Scientist: How does a small protein grip a surface where a few hydrophobic side chains lie among polar and positively charged ones? That is the problem at this site on a SUI1 domain-containing protein from Euteleosteomorpha.

The target sequence is: MQECHQFVFPGQEPLTKKGHLDPIDISVASRGSNKKVTLIKNLELYGLDPTVVSTALQRRVQASAVLQPLPGAKDRVIVQVQGNQIHHVGNLLLDHYKVPRKFIQGLEKAQKGGKKK

The starting minibinder, of 68 residues, is: QYNYPTYEVSIKELTVGVTIDDLGMRYLVERVDEDDGDYRLTLRSLDHGNELRSLNFWDDQTIDVIIP

Colleague: It has to cover the hydrophobic spots while giving buried polar groups partners to replace water. The starting design lays a strand against the target, with loops alongside, and is our baseline until a mutant improves on it. All the structures, and the effect of every mutation, come from computed predictions rather than measurements.

Scientist: Take N56S with Q61N. Binder Asn56 pairs its backbone with those of target Gln62 and Ser64, and binder Gln61 hydrogen-bonds to that serine.

Colleague: Predicted affinity falls sharply, and the binder has no reliable placement. Both side chains stay polar but shorten, so lost reach may be the cause.

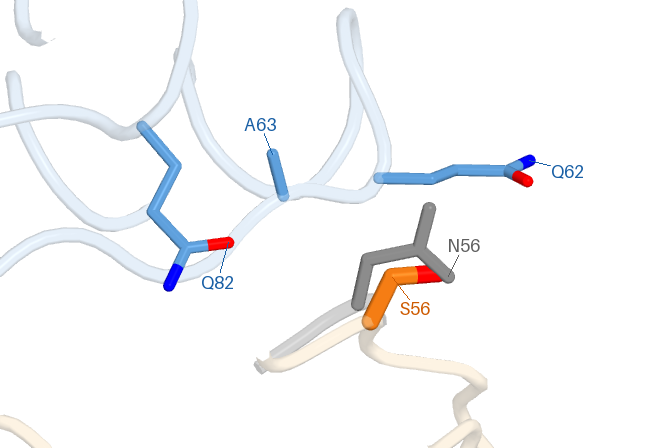
N56S near target Gln62, Ala63 and Gln82, with the old side chain gray, the new one orange and target residues blue. Only one of the repeated predictions is pictured each time, with dashes for its possible hydrogen bonds; some don't hold up in repeat predictions, and the text doesn't count them.

Scientist: What about L23K and D60S? Both are in binder loops, where Leu23 rests against target Ser54 and Leu67, and Asp60 forms a salt bridge with target Arg31.

Colleague: The calculation strongly disfavors them and settles on no clear arrangement. Putting a charge beside a target leucine could be costly, as could removing the arginine's acidic partner.

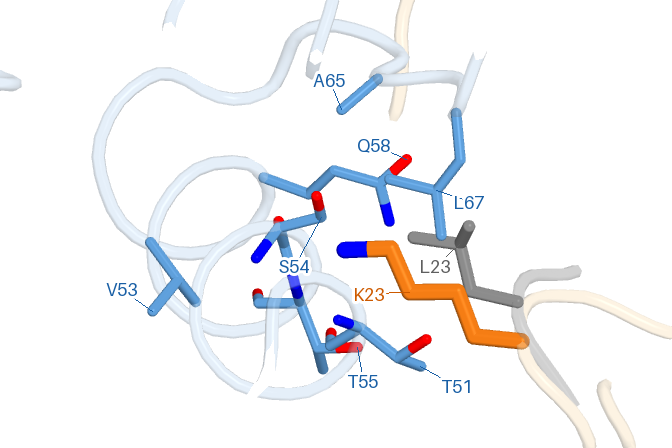
L23K overlaid on the baseline pose, near target Thr51, Ser54 and Leu67.

Scientist: And R53Q with W58F? On the binder's contact strand, Arg53 lies against the like-charged target Arg59, while Trp58 covers target Arg31, Val37 and Gln82.

Colleague: They are predicted to destabilize the complex greatly, leaving its geometry uncertain. Glutamine should ease the repulsion, so I suspect the smaller aromatic ring, though the effects aren't separated.

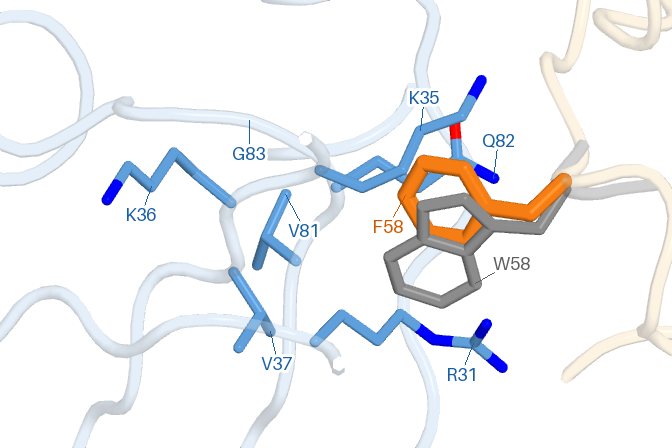
W58F overlaid on the baseline pose, among target Arg31, Lys35, Val37 and Gln82.

Scientist: Suppose L55I accompanies Q61N. Binder Leu55 nestles against target Gln58, Gln62 and Ala63, and Gln61 bonds to target Ser64.

Colleague: Predicted affinity drops steeply, with no dependable docking. Isoleucine branches closer to the backbone and may fit poorly, but the shortened Gln61 could equally be responsible.

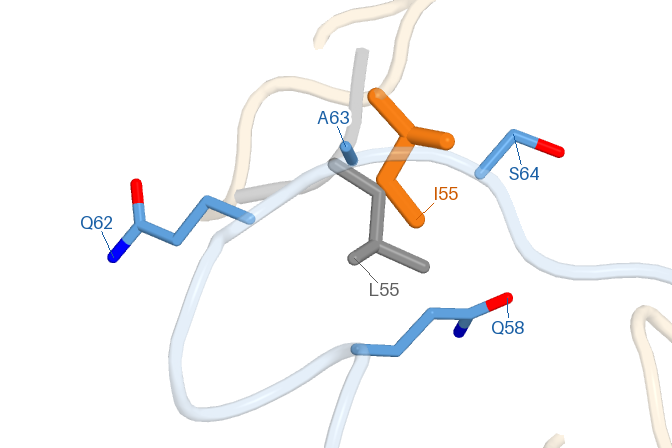
L55I beside target Gln58, Gln62, Ala63 and Ser64.

Scientist: D22E and D60E keep their charges. Binder Asp22, on another strand, hydrogen-bonds to Gln58 in the target's helix, and Asp60 pairs with target Arg31. What happens?

Colleague: This mutant is heavily disfavored by the calculation, and its contacts can't be trusted. An extra methylene may push either carboxylate out of register with its partner.

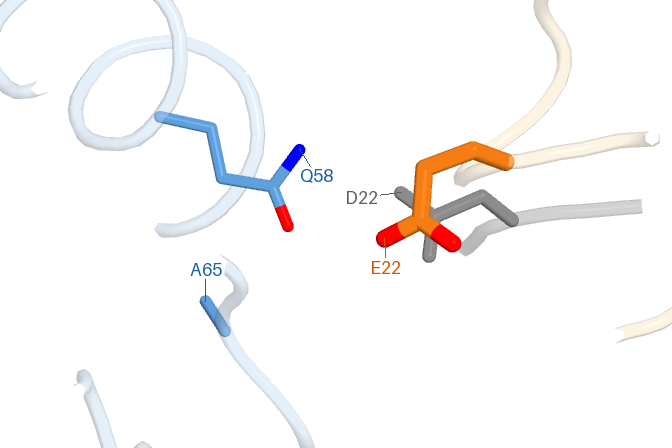
D22E with target Gln58 and Ala65.

Scientist: How about L55F and W58E, where the leucine meets target Gln58, Gln62 and Ala63, and the tryptophan lies over target Val37?

Colleague: A large destabilization is predicted, without a credible bound structure. Glutamate might suit the nearby positive charges, but probably cannot replace the broad face of an indole ring.

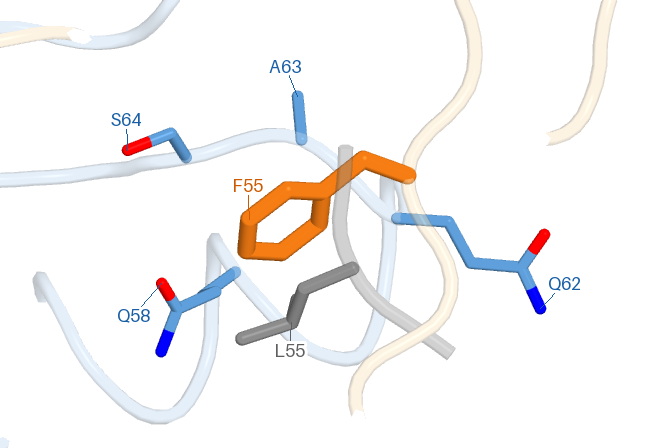
L55F beside target Gln58, Gln62, Ala63 and Ser64.

Scientist: Consider F57A with D60P. Binder Phe57 leans on target Ser64, and Asp60 supplies the bridge to target Arg31.

Colleague: Computed affinity falls a long way, and the binder's position is unresolved. Alanine removes the ring, while proline removes a charge and constrains the loop; either might do the damage.

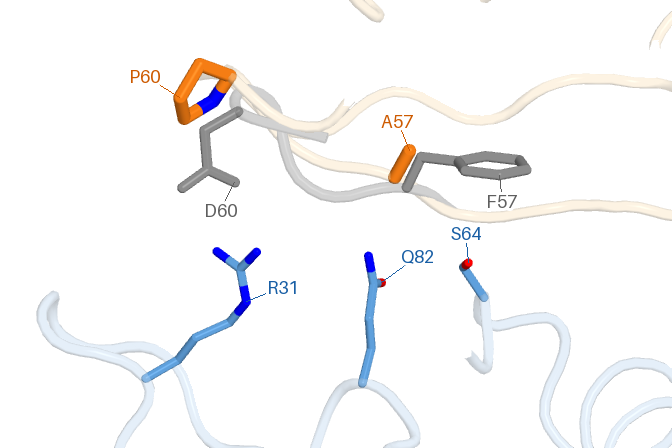
F57A and D60P overlaid on the baseline pose, with target Arg31, Ser64 and Gln82.

Scientist: What if L55F comes with T19S? Binder Thr19 has no consistent target contact, whereas Leu55 sits against target Gln58, Gln62 and Ala63.

Colleague: The pair is predicted to destabilize the complex, plainly though less severely. No placement is convincing. Phenylalanine's bulk is the likelier cause, although Thr19 could matter to the binder's own fold.

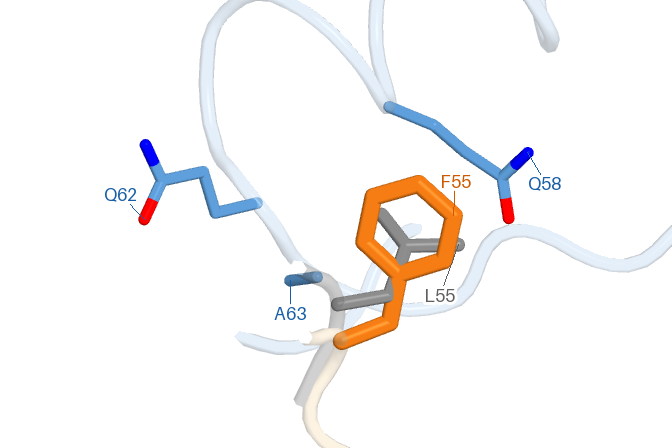
L55F near target Gln58, Gln62 and Ala63.

Scientist: And D22G with L55V? Both original binder residues touch target Gln58.

Colleague: The calculation disfavors this by a wide margin and gives no firm pose. Glycine has no side chain to hydrogen-bond with, and valine is shorter than leucine, so both may loosen the hold on that glutamine.

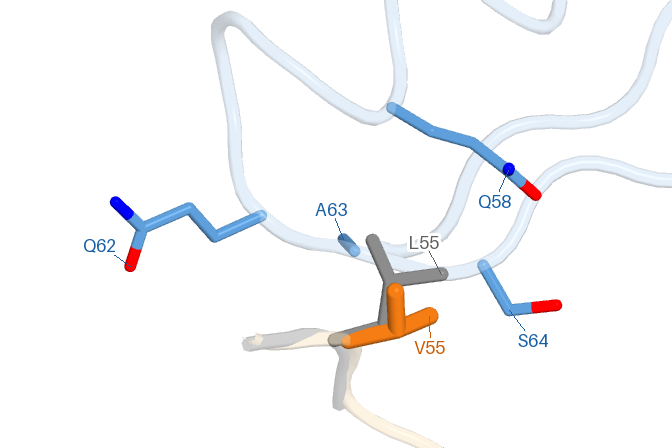
L55V overlaid on the baseline pose, with target Gln58, Gln62, Ala63 and Ser64.

Scientist: D22H and D38E alter the binder's hydrogen-bond partner for target Gln58 and its salt-bridge partner for target Lys35. How do they fare?

Colleague: Predicted affinity is much lower, and the binding mode is unclear. A bulkier ring or a longer acid could misalign those polar contacts.

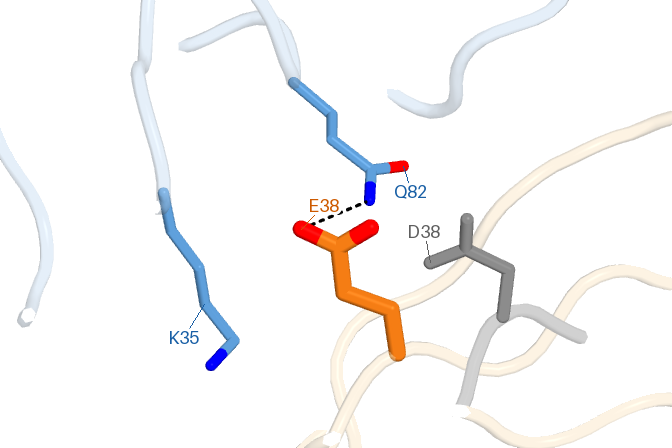
D38E with target Lys35 and Gln82.

Scientist: Take R53T and F57W, at the binder residues lying against target Arg59 and Ser64, respectively.

Colleague: Together they are predicted to destabilize the complex badly, and no trustworthy interface emerges. Any relief from repulsion may be outweighed by an oversized tryptophan or by threonine's short reach.

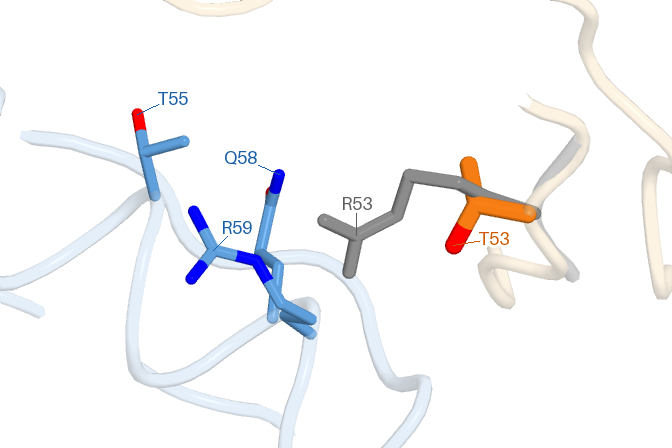
R53T overlaid on the baseline pose, near target Thr55, Gln58 and Arg59.

Scientist: What of F57R with D60E, changing the ring on target Ser64 and the acid facing target Arg31?

Colleague: They are strongly disfavored, and the calculation cannot place the binder with confidence. Small, large and charged replacements for Phe57 all lose, which suggests phenylalanine fits well, but each comes with another mutation.

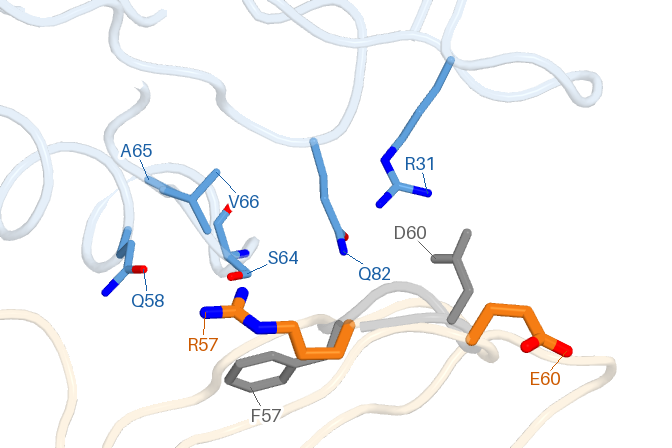
F57R and D60E overlaid on the baseline pose, with target Arg31, Ser64 and Gln82.

Scientist: And G37V with D60S? Binder Gly37, in a loop, just grazes target Lys35, while Asp60 pairs with target Arg31.

Colleague: Predicted affinity plunges, with no well-defined complex. Losing the salt bridge is a plausible cause, though valine may also strain a loop that relies on glycine's flexibility.

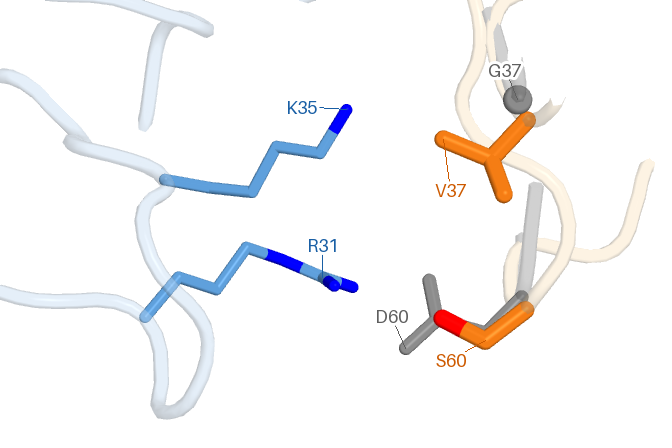
G37V and D60S overlaid on the baseline pose, with target Arg31 and Lys35.

Scientist: Consider L23M and R53I. The leucine touches target Ser54 and Leu67, and the arginine lies alongside target Arg59.

Colleague: Predicted affinity rises, and this mutant becomes the baseline. Met23 keeps leucine's contacts and also reaches target Thr51, while Ile53 only brushes Arg59. Elsewhere, binder Arg40 gains a hydrogen bond to the backbone of target Gln62, and binder Asn56 adds hydrogen bonds to target Ser64 and Gln82. Methionine's flexible reach and the removal of a repelling charge could both contribute.

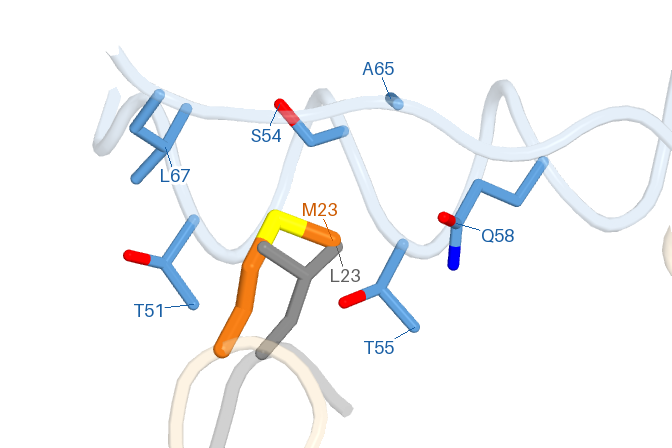
L23M among target Thr51, Ser54, Ala65 and Leu67.

Scientist: From there, what do D22L and L55F do? Asp22 hydrogen-bonds to target Gln58, and Leu55 fits against that glutamine and target Gln62 and Ala63.

Colleague: They are predicted to destabilize the complex greatly. The binder shifts, Leu22 finds no lasting contact, and Phe55 extends to target Ser64. Binder Met23 trades target Ser54 for Gln58. Target Gln82 gains a backbone hydrogen bond with binder Phe57 but loses that with Asn56, and binder Arg40's bond goes too. Extra hydrophobic bulk apparently doesn't compensate for the disturbed polar fit.

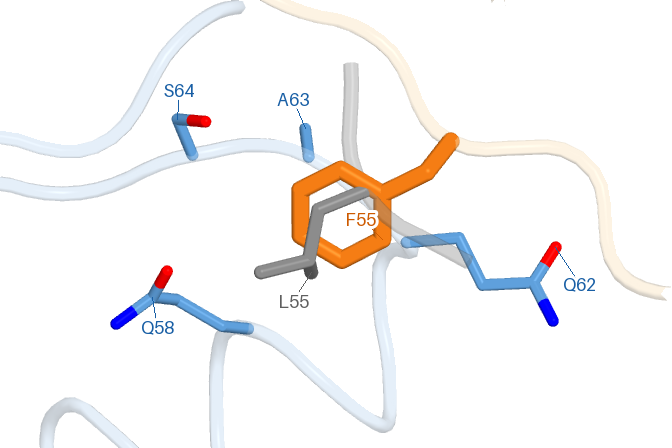
L55F with target Gln58, Gln62, Ala63 and Ser64.

Scientist: How about D22N with R40H? Asp22 bonds to target Gln58, and Arg40, on a binder strand, to the backbone of target Gln62.

Colleague: The calculation favors the pair, so both join the baseline. Asn22 keeps the bond to Gln58, while His40 has no persistent target contact. The contacts don't explain the gain. Perhaps a neutral amide is cheaper to bury than a carboxylate, but neither mutation is tested alone.

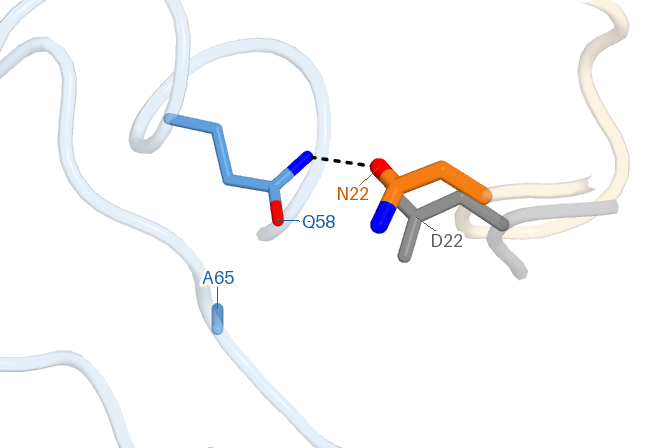
D22N beside target Gln58 and Ala65.

Scientist: And N56F with D60K? Binder Asn56 now hydrogen-bonds with target Gln62, Ser64 and Gln82, and Asp60 still pairs with target Arg31.

Colleague: Modelled affinity falls drastically, and the pose becomes unreliable. Phenylalanine's side chain cannot hydrogen-bond as the amide does, and lysine would set a positive charge against Arg31, so both are suspects.

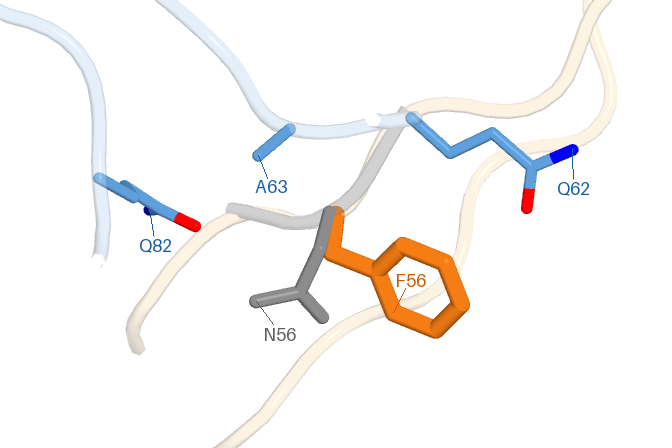
N56F overlaid on the baseline pose, near target Gln62, Ala63 and Gln82.

Scientist: What about I53R and D64N? Binder Ile53 lightly touches target Arg59, and binder Asp64 makes no regular contact with the target.

Colleague: This mutant is sharply disfavored by the calculation, with no secure placement. Renewed repulsion from Arg59 is a reasonable guess. Still, the starting design docks with Arg53, so D64N or the changed background may contribute.

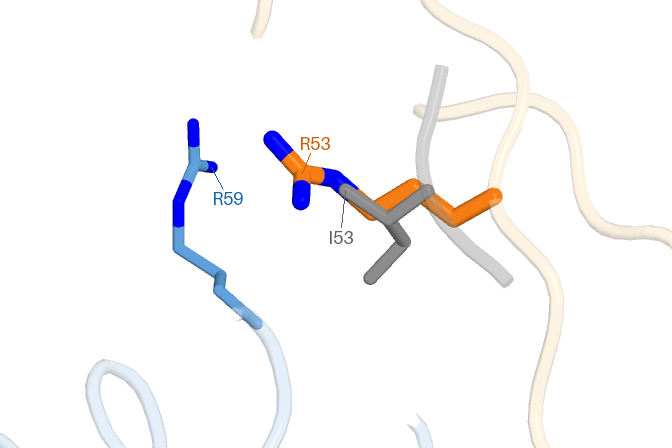
I53R with target Arg59.

Scientist: Take I53M and S54D. Ile53 brushes target Arg59, and the binder's own Ser54 skims target Gln58 and Gln62.

Colleague: These are predicted to stabilize the complex, and both are kept. Met53 now lies snugly against Arg59, while Asp54 remains in only glancing contact with the glutamines. Methionine probably follows the arginine's hydrocarbon stem without repelling it, though the added negative charge may also suit this basic site.

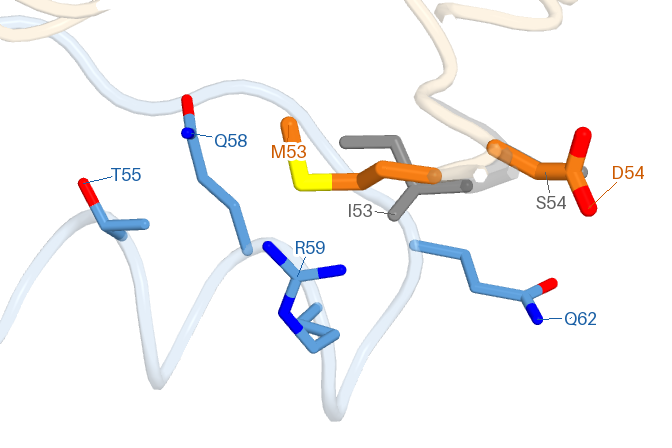
I53M and S54D with target Thr55, Gln58, Arg59 and Gln62.

Scientist: Which design is best overall?

Colleague: That last mutant, which carries D22N, L23M, R40H, R53M and S54D relative to the start. Its predicted affinity is far higher than the starting design's, and its interface is modelled with confidence.

Its sequence is: QYNYPTYEVSIKELTVGVTIDNMGMRYLVERVDEDDGDYHLTLRSLDHGNELMDLNFWDDQTIDVIIP

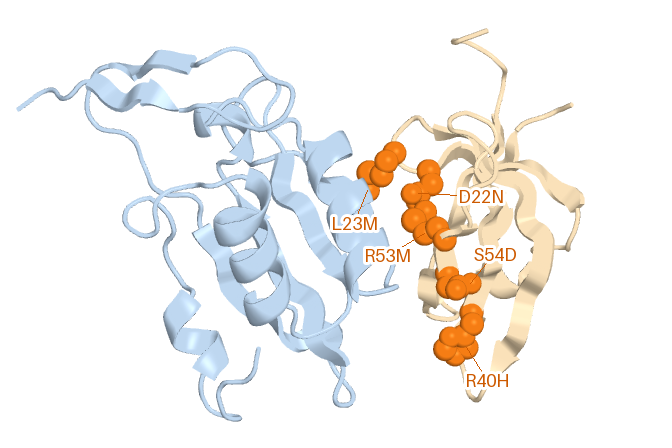
The whole final complex, with the target pale blue, the binder pale orange and side chains that differ from the start as orange spheres.

Scientist: So what does this target want from a binder?

Colleague: The predictions favor a strand anchored by binder Asn56, which pairs with the backbone of target Gln62 and Ser64 and bonds to target Gln82. Around it, they favor keeping Leu55 against target Gln58, Gln62 and Ala63, Phe57 on target Ser64, and the broad Trp58 across target Arg31, Lys35, Val37 and Gln82.

On the flanks, they favor flexible, uncharged side chains: Met23 over target Thr51, Ser54 and Ala65 through Leu67, and Met53 along target Arg59. Polar partners complete the modelled fit, with Asn22 bonding to target Gln58, Gln61 to target Ser64 and Gln82, and the binder's acidic Asp60 and Glu51 pairing with target Arg31 and Arg59, respectively.

Because the mutations come in pairs, lessons about single positions remain inferences. Within that limit, the predictions argue against positive charge at binder positions 23, 53 and 60, against losing a short hydrogen-bonding side chain at 22, and against reshaping residues 55 through 58, 60 or 61, even conservatively.